Nanobody design against a bacterial lipoprotein

The surface covered by this nanobody (VHH) was a stretch of β-strands and adjoining loops on a bacterial lipoprotein. It was rich in threonine and glycine, with a histidine and aspartates among them. Glycines leave the backbone of a sheet exposed, while threonines offer both a methyl group for packing and a hydroxyl for hydrogen bonding.

Target sequence: MKKLFLLLLTAFIFIGCSSDDDTIYDFIGTWSGTYEGSDKGDFNFVVASDGKLTGTMHSTVKDENYVITGNVTDTGDLTGVIGTPSDGDFHGTLTREDKKGTGGWTNSVPTPTRAGTWTGAKNKQ

Starting nanobody: DVQLQESGGGLVQAGGSLRLSCAASGSVSRFLVMGWWRQAPGKEREFVARIFKDGSTLLADSVKGRFTISIDSAENTLALQMNRLKPEDTAVYYCFAWHRGPYWGQGTQVTVSS

Modelled complex:
């Protein structure tokens, strides 16, 4: 009993060093929310295991869809673009602890360039 | 805790040039994105240009070919070079930065006379 307890204590210390490889895991999955500003609507995107982001924004004003692509880092930094290859940006921060995100967006299609903010959360799966 | 201050605005005739600068408290290298927005009287604030930490840029269609956004590492500033200015470019120009939240400067007036 006493010797086994001591082994378990040392194993816990050793295991703590090997968990650093799962830093992106909390961001993997589907995220959705709303955006507002000079346009408004909803969005969803998927974060893959390599940090790649793909998704769609839907304008409830224009009744149009826009493609989002980008990347999320293991610290939750989100960098992306709207459309191809120069239409706008979609940037922000995803927070691991509360599984929420905030950021900004711009879209130059159609003219004039529109912009605003977005908020979202990780979907339950 | 982030402070941004624009400078370089003023009055210029159409066809002229101005260079805006934005000084930041601390290193500009910490920002995920920096950019420029502008607001004319009675209008909503509109996007002008942005630069990501990796150096990639995006400019609004209305300013492509006329404006250039850059980071000046020696001065620790964000810059906007504005060439071939038009009366439609008249606005207050705001510096923007993102570091776990948005930060805005107080703005600098640019007036382009015809």
């Amino acid at each position: 009993m006493k010797k086994l307890f001591l082994l378990l204590l040392t194993a816990f210390i050793f295991i703590g060093c090997s968990s650093d490889d799962d830093t992106i895991y909390d961001f993997i999955g589907t995220w959705s929310g709303t955006y507002e500003g000079s346009d408004k609507g909803d969005f969803n995107f998927v974060v893959a295991s390599d940090g790649k982001l793909t998704g769609t924004m839907h304008s409830t004003v224009k009744d149009e869809n826009y493609v989002i692509t980008g990347n999320v880092t293991d610290t939750g930094d989100l960098t992306g673009v709207i459309g191809t290859p120069s239409d706008g940006d979609f940037h922000g921060t995803l927070t691991r602890e509360d599984k929420k995100g905030t950021g900004g967006w711009t879209n130059s299609v159609p003219t004039p360039t529109r912009a605003g903010t977005w908020t979202g959360a990780k979907n339950k799966q | 805790d982030v402070q941004l201050q624009e400078s370089g605005g003023g009055l210029v005739q159409a066809g002229g040039s101005l260079r805006l600068s934005c000084a930041a408290s601390g290193s500009v290298s910490r920002f995920l994105v920096m950019g420029w927005w502008r607001q004319a009287p009675g209008k909503e604030r509109e996007f002008v240009a942005r630069i990501f930490k990796d150096g990639s840029t995006l400019l609004a269609d209305s300013v492509k070919g006329r404006f250039t956004i850059s980071i000046d590492s020696a001065e620790n500033t964000l810059a906007l070079q504005m060439n071939r200015l038009k009366p439609e470019d008249t606005a207050v120009y705001y510096c923007f930065a993102w570091h776990r939240g948005p930060y805005w400067g107080q703005g600098t007036q640019v007036t382009v006379s015809s």

All structures and outcomes described here were predicted by computation, and none was measured in an experiment. Residues are numbered sequentially along each chain, without an antibody numbering scheme.

In the starting model, the binder's CDR1 placed Leu32 against target Asp77 and Thr79, and Val33 against target His91. In CDR2, Arg50 formed a salt bridge with target Asp89, Phe52 lay on target Thr79 and Asp89, and Leu58 covered target Gly88. In CDR3, Trp98 spread over target His91, Gly92, Thr102 and Gly103 and hydrogen-bonded to Thr93, while Arg100 reached the backbone of target Thr75. From the framework, Trp37 met target Ala115, and Phe47 met target Thr106 and Thr113. Each design below was made from the best design so far and compared with it.

1. V33I/F52W/F96P/R100F weakened the modelled interaction. The variant could not be placed reliably on the target, so its contacts were unknown. The changes enlarged the side chains facing target His91 and Asp89, removed the group that had bonded to target Thr75, and put proline at the base of CDR3, where Phe96 had only grazed His91. Crowding, a lost hydrogen bond or a distorted backbone could each have contributed.

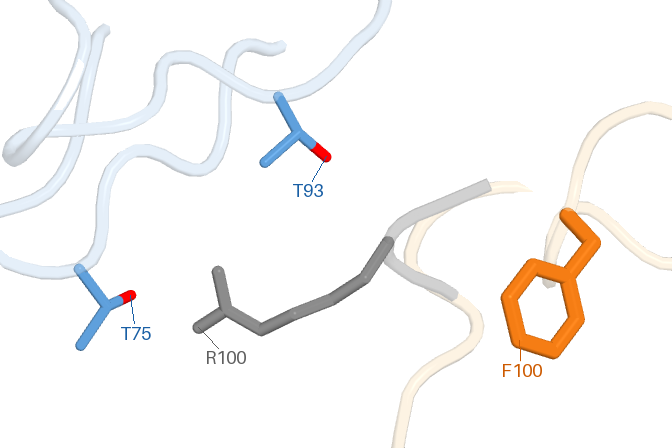
R100F is shown near target Thr75 and Thr93 with the variant laid onto the earlier design's pose, the old side chain in gray, the new one in orange and target residues in blue. Here and below, any dashes link polar atoms that lie close in one sampled model; the description keeps to bonds found in a majority of the models.

2. W98F, in CDR3, was disfavored by the calculation, and no dependable binding pose emerged. The tryptophan had lain across the patch around target Gly92 and Gly103 while bonding to Thr93. Phenylalanine is aromatic too, but its smaller ring has no hydrogen-bond donor, so it probably could not do both jobs.

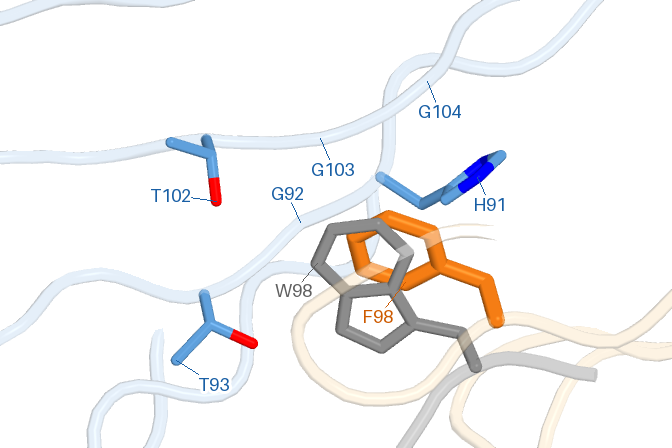
W98F is shown with target His91, Gly92, Thr93, Thr102 and Gly103.

3. With F52M, the modelled interaction stayed about the same. The methionine in CDR2 still rested on target Asp89 but no longer on Thr79, and binder Leu58 came away from target Gly88. A flexible nonpolar chain could apparently stand in for the aromatic ring. The change was not carried forward.

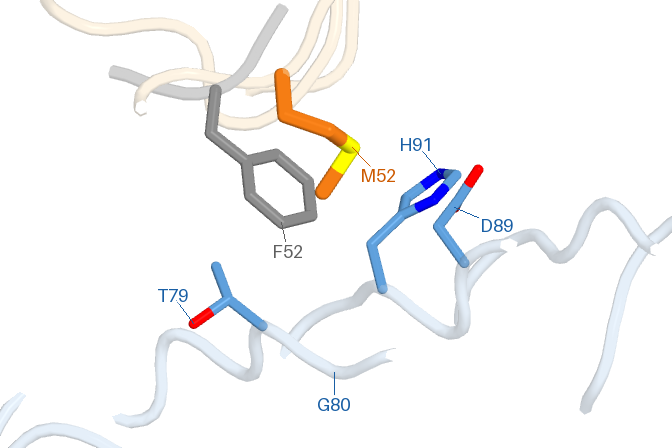
F52M is shown beside target Thr79, Gly80, Asp89 and His91.

4. L32M/F52D/L58V/F96K gave a weaker modelled interaction, with no trustworthy placement. The set altered the binder's packing against target Asp77, Thr79, Gly88 and Asp89, and turned two phenylalanines into charged residues. A new carboxylate beside target Asp89 was a plausible problem, but this design could not separate it from the other changes.

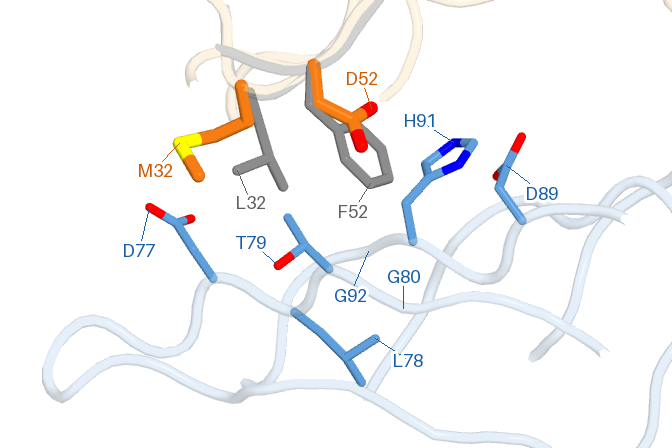
L32M and F52D are overlaid on the earlier design's pose near target Asp77, Thr79, Asp89 and His91.

5. L58S was disfavored by the calculation. This CDR2 leucine had covered target Gly88, where the absence of a side chain lets a partner approach the backbone. Serine is short and polar and may have left that area uncovered, although the predicted complex was too uncertain to confirm this.

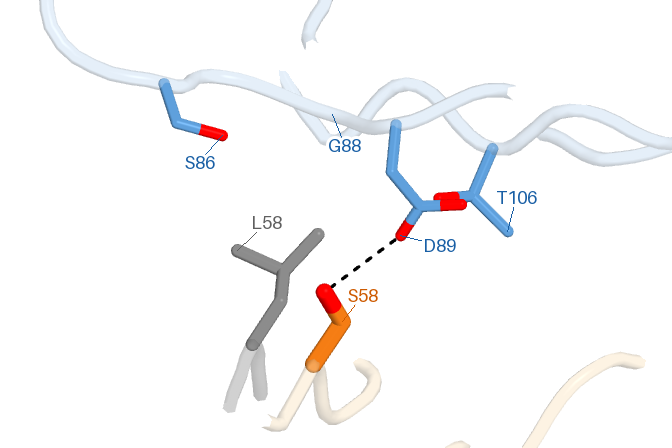
L58S is shown with target Ser86, Gly88, Asp89 and Thr106.

6. After R50T/F96H/W98H/R100Q, the modelled interaction got weaker and the binder had no well-defined position. Threonine could not preserve the salt bridge to target Asp89, and histidine offered a much smaller ring to the patch around target Gly92. The side chain that had reached target Thr75 was shortened as well. No single change could be blamed.

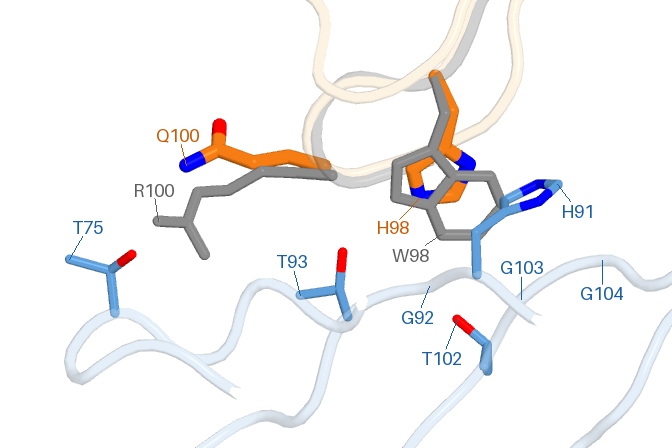
W98H and R100Q are overlaid on the earlier design's pose near target Thr75, His91, Thr93 and Gly103.

7. V33T, in CDR1, weakened the modelled interaction and left the pose uncertain. Threonine has nearly the shape of valine, with a hydroxyl in place of a methyl group. The result therefore suggested that the contact with target His91 was better served by a nonpolar surface, perhaps because a hydroxyl there would shed water without finding a new partner.

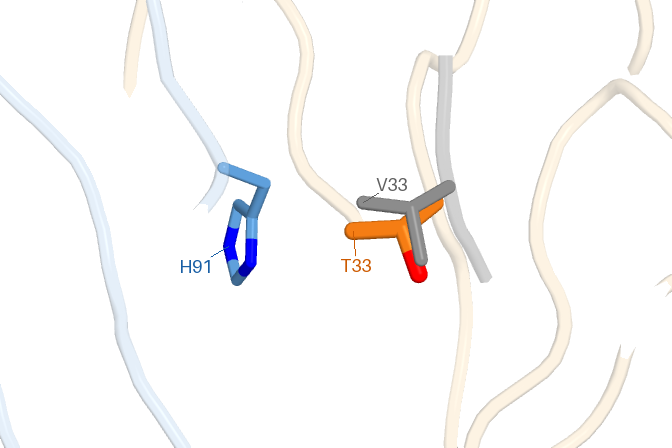
V33T is shown next to target His91.

8. F52D on its own was disfavored by the calculation, which found no convincing complex. Phenylalanine and methionine had both packed against target Asp89, whereas aspartate would bring a like charge to it and remove nonpolar surface. This change was thus harmful even without its companions from design 4, though that did not show them to be harmless.

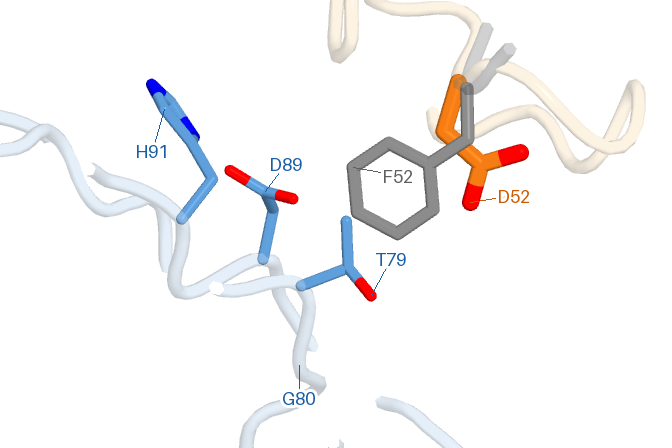
F52D is shown with target Thr79, Gly80, Asp89 and His91.

9. L32G/V33L/R50K/R100Y made the modelled interaction weaker. Glycine removed the side chain that had lain on target Asp77 and Thr79, and leucine added bulk beside target His91. Lysine kept a positive charge for target Asp89, while tyrosine replaced the arginine that had bonded to target Thr75. Without a reliable structure, the effects of the individual changes remained unresolved.

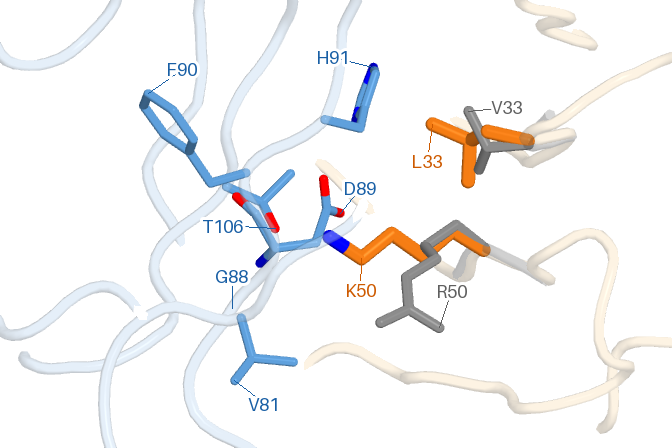
R50K and V33L are overlaid on the earlier design's pose near target Asp89, His91 and Thr106.

10. W98S was disfavored by the calculation, and no new contacts could be assigned. Serine can form hydrogen bonds, but it is probably far too small to span target His91, Gly92, Thr102 and Gly103 as the indole ring had.

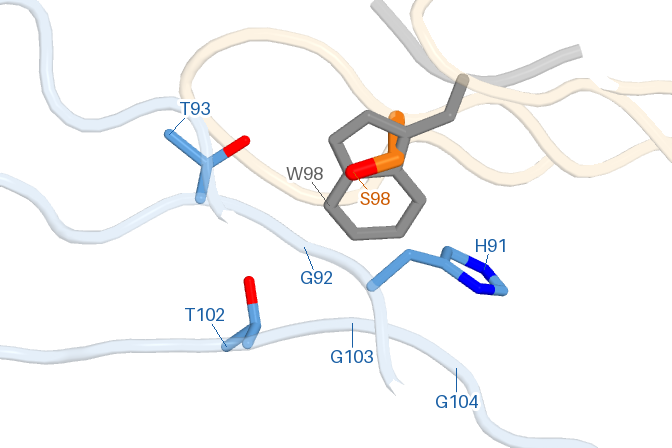
W98S is shown with target His91, Gly92, Thr93, Thr102 and Gly103.

11. With W98T, the modelled interaction weakened and the binder's placement was unreliable. Threonine adds a methyl group to serine, but a short, branched side chain seemed a poor substitute for a broad, flat ring over the target's glycines.

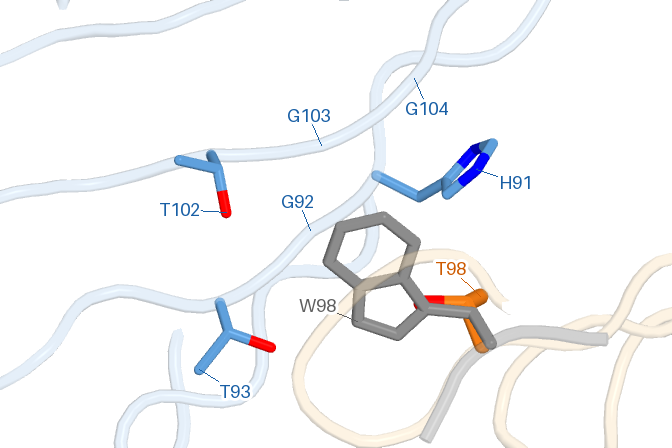
W98T is shown beside target His91 to Thr93 and Thr102 to Gly104.

12. W98Y was disfavored by the calculation and gave no dependable pose. Tyrosine has both an aromatic ring and a hydrogen-bond donor, so merely having those features was not enough. The likely requirement was the shape of the fused indole, with its NH positioned for target Thr93. The starting nanobody remained the best design so far.

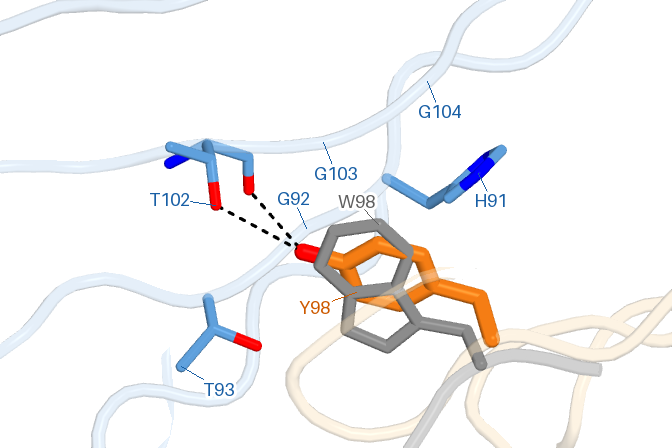
W98Y is shown with target His91, Gly92, Thr93, Thr102 and Gly103.

13. F52L strengthened the modelled interaction and was carried forward. Leucine kept the packing on target Asp89 and gave up Thr79, and binder Leu58 left target Gly88, just as with methionine. This time, however, framework Asp61 of the binder gained hydrogen bonds to the backbone and side chain of target Thr113. The compact, branched leucine may have let the nanobody settle a little differently, so that the benefit appeared elsewhere in the interface.

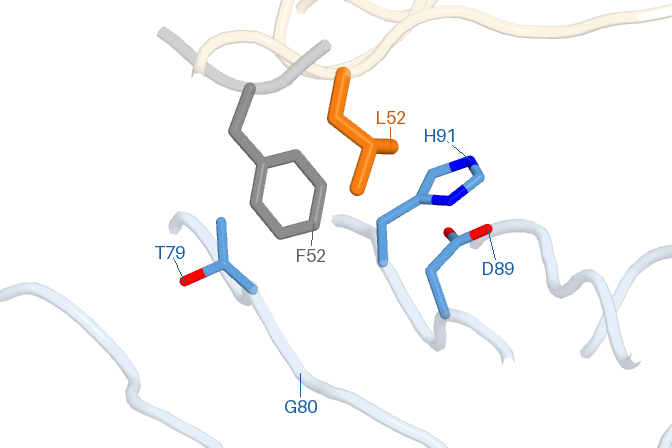
F52L is shown beside target Thr79, Gly80, Asp89 and His91.

14. R50K, added to F52L, made the modelled interaction much stronger, and this became the best design so far. Lysine kept the salt bridge to target Asp89, packed against that residue and added a hydrogen bond to target Thr106. Binder Leu58 gained contact with target Gly88 and Asp89, and binder Leu32 with target Gly92, while binder Trp37 lost target Ala115. In this setting, the smaller charged group seemed to fit better between Asp89 and Thr106. The same change had been part of the disfavored design 9, where its companions or the presence of Phe52 may have hidden its value.

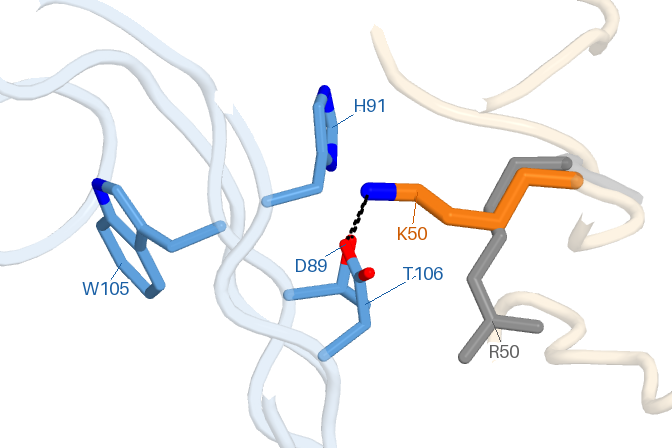
R50K is shown with target Asp89, His91, Trp105 and Thr106.

15. K50R/H99Y/R100G/G101A was favored by the calculation, and the whole set was kept. The restored arginine held on to the lysine's contacts with target Asp89 and Thr106 and also bonded to the backbone of target Pro85. In CDR3, Gly100 used its own backbone to hydrogen-bond to target Thr93, replacing the old link to Thr75. Tyr99, like the histidine before it, made no consistent contact, and Ala101 only brushed Thr93, as the glycine had. Binder Leu52 and Ser56 now met target Pro85 and binder Trp37 regained Ala115, while the contacts that Leu32 and Leu58 had gained in design 14 disappeared. The altered CDR3 may have shifted the binder into a position that suited arginine, but the changes came together and none could be credited alone.

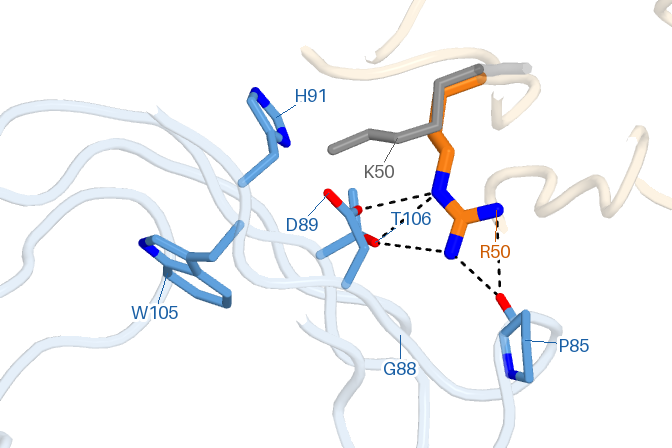
K50R is shown with target Pro85, Gly88, Asp89 and Thr106.

16. W98T, made on the design with the altered CDR3, left the modelled interaction far weaker, with no credible pose. The tryptophan had still been covering target His91, Gly92, Thr102 and Gly103 and bonding to Thr93. The contacts gained elsewhere apparently could not make up for its loss, and the change was discarded.

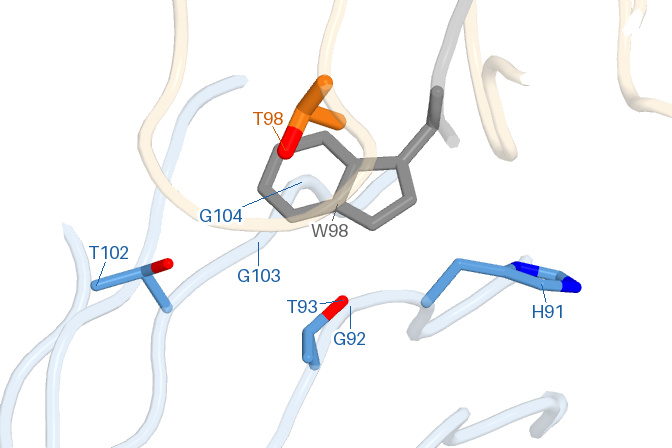
W98T is shown with target His91, Gly92, Thr93, Thr102 and Gly103.

The best design overall was design 15, which differed from the start by F52L/H99Y/R100G/G101A, position 50 having returned to arginine. Its modelled interaction was far stronger than that of the starting nanobody, and its interface was predicted with confidence.

Final nanobody: DVQLQESGGGLVQAGGSLRLSCAASGSVSRFLVMGWWRQAPGKEREFVARILKDGSTLLADSVKGRFTISIDSAENTLALQMNRLKPEDTAVYYCFAWYGAPYWGQGTQVTVSS

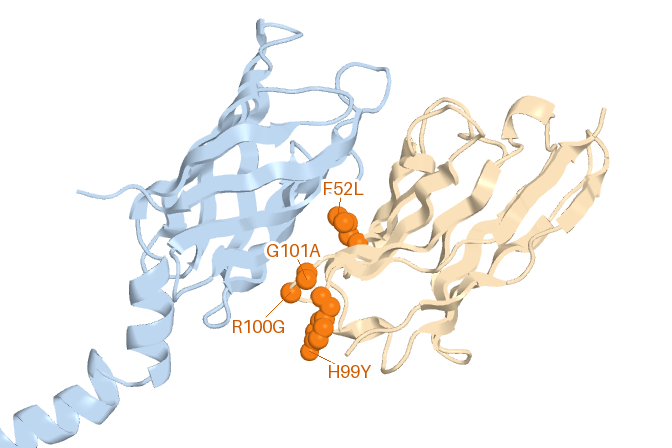
The whole final complex is shown with the target in pale blue, the binder in pale orange and the side chains that differ from the start as orange spheres.

The predictions most clearly favored tryptophan at binder position 98, lying over the target's Gly92 and Gly103 and bonding to Thr93. They also favored a positive side chain at position 50 that paired with target Asp89 and reached Thr106. Lysine did this much better than arginine alongside Leu52 and the original CDR3, while arginine did it in the final design. At position 52, the preference was for a nonpolar side chain against Asp89, with leucine ahead of phenylalanine and methionine. Valine was preferred to threonine at position 33, facing target His91. Leucine was preferred to serine at position 58, which ended up against target Thr106, Ser108 and Thr113.

Around these positions, the favored design kept Leu32 on target Asp77 and Thr79, Ser56 on target Pro85 and the Gly100 backbone on target Thr93. Its framework Trp37, Phe47 and Asp61 between them covered target Thr106, Pro112, Thr113 and Ala115. None of these supporting binder residues was tested alone. The predictions argued against replacing Trp98, even with another aromatic residue, against an acidic side chain at position 52 beside target Asp89, and against small polar side chains at positions 33 and 58.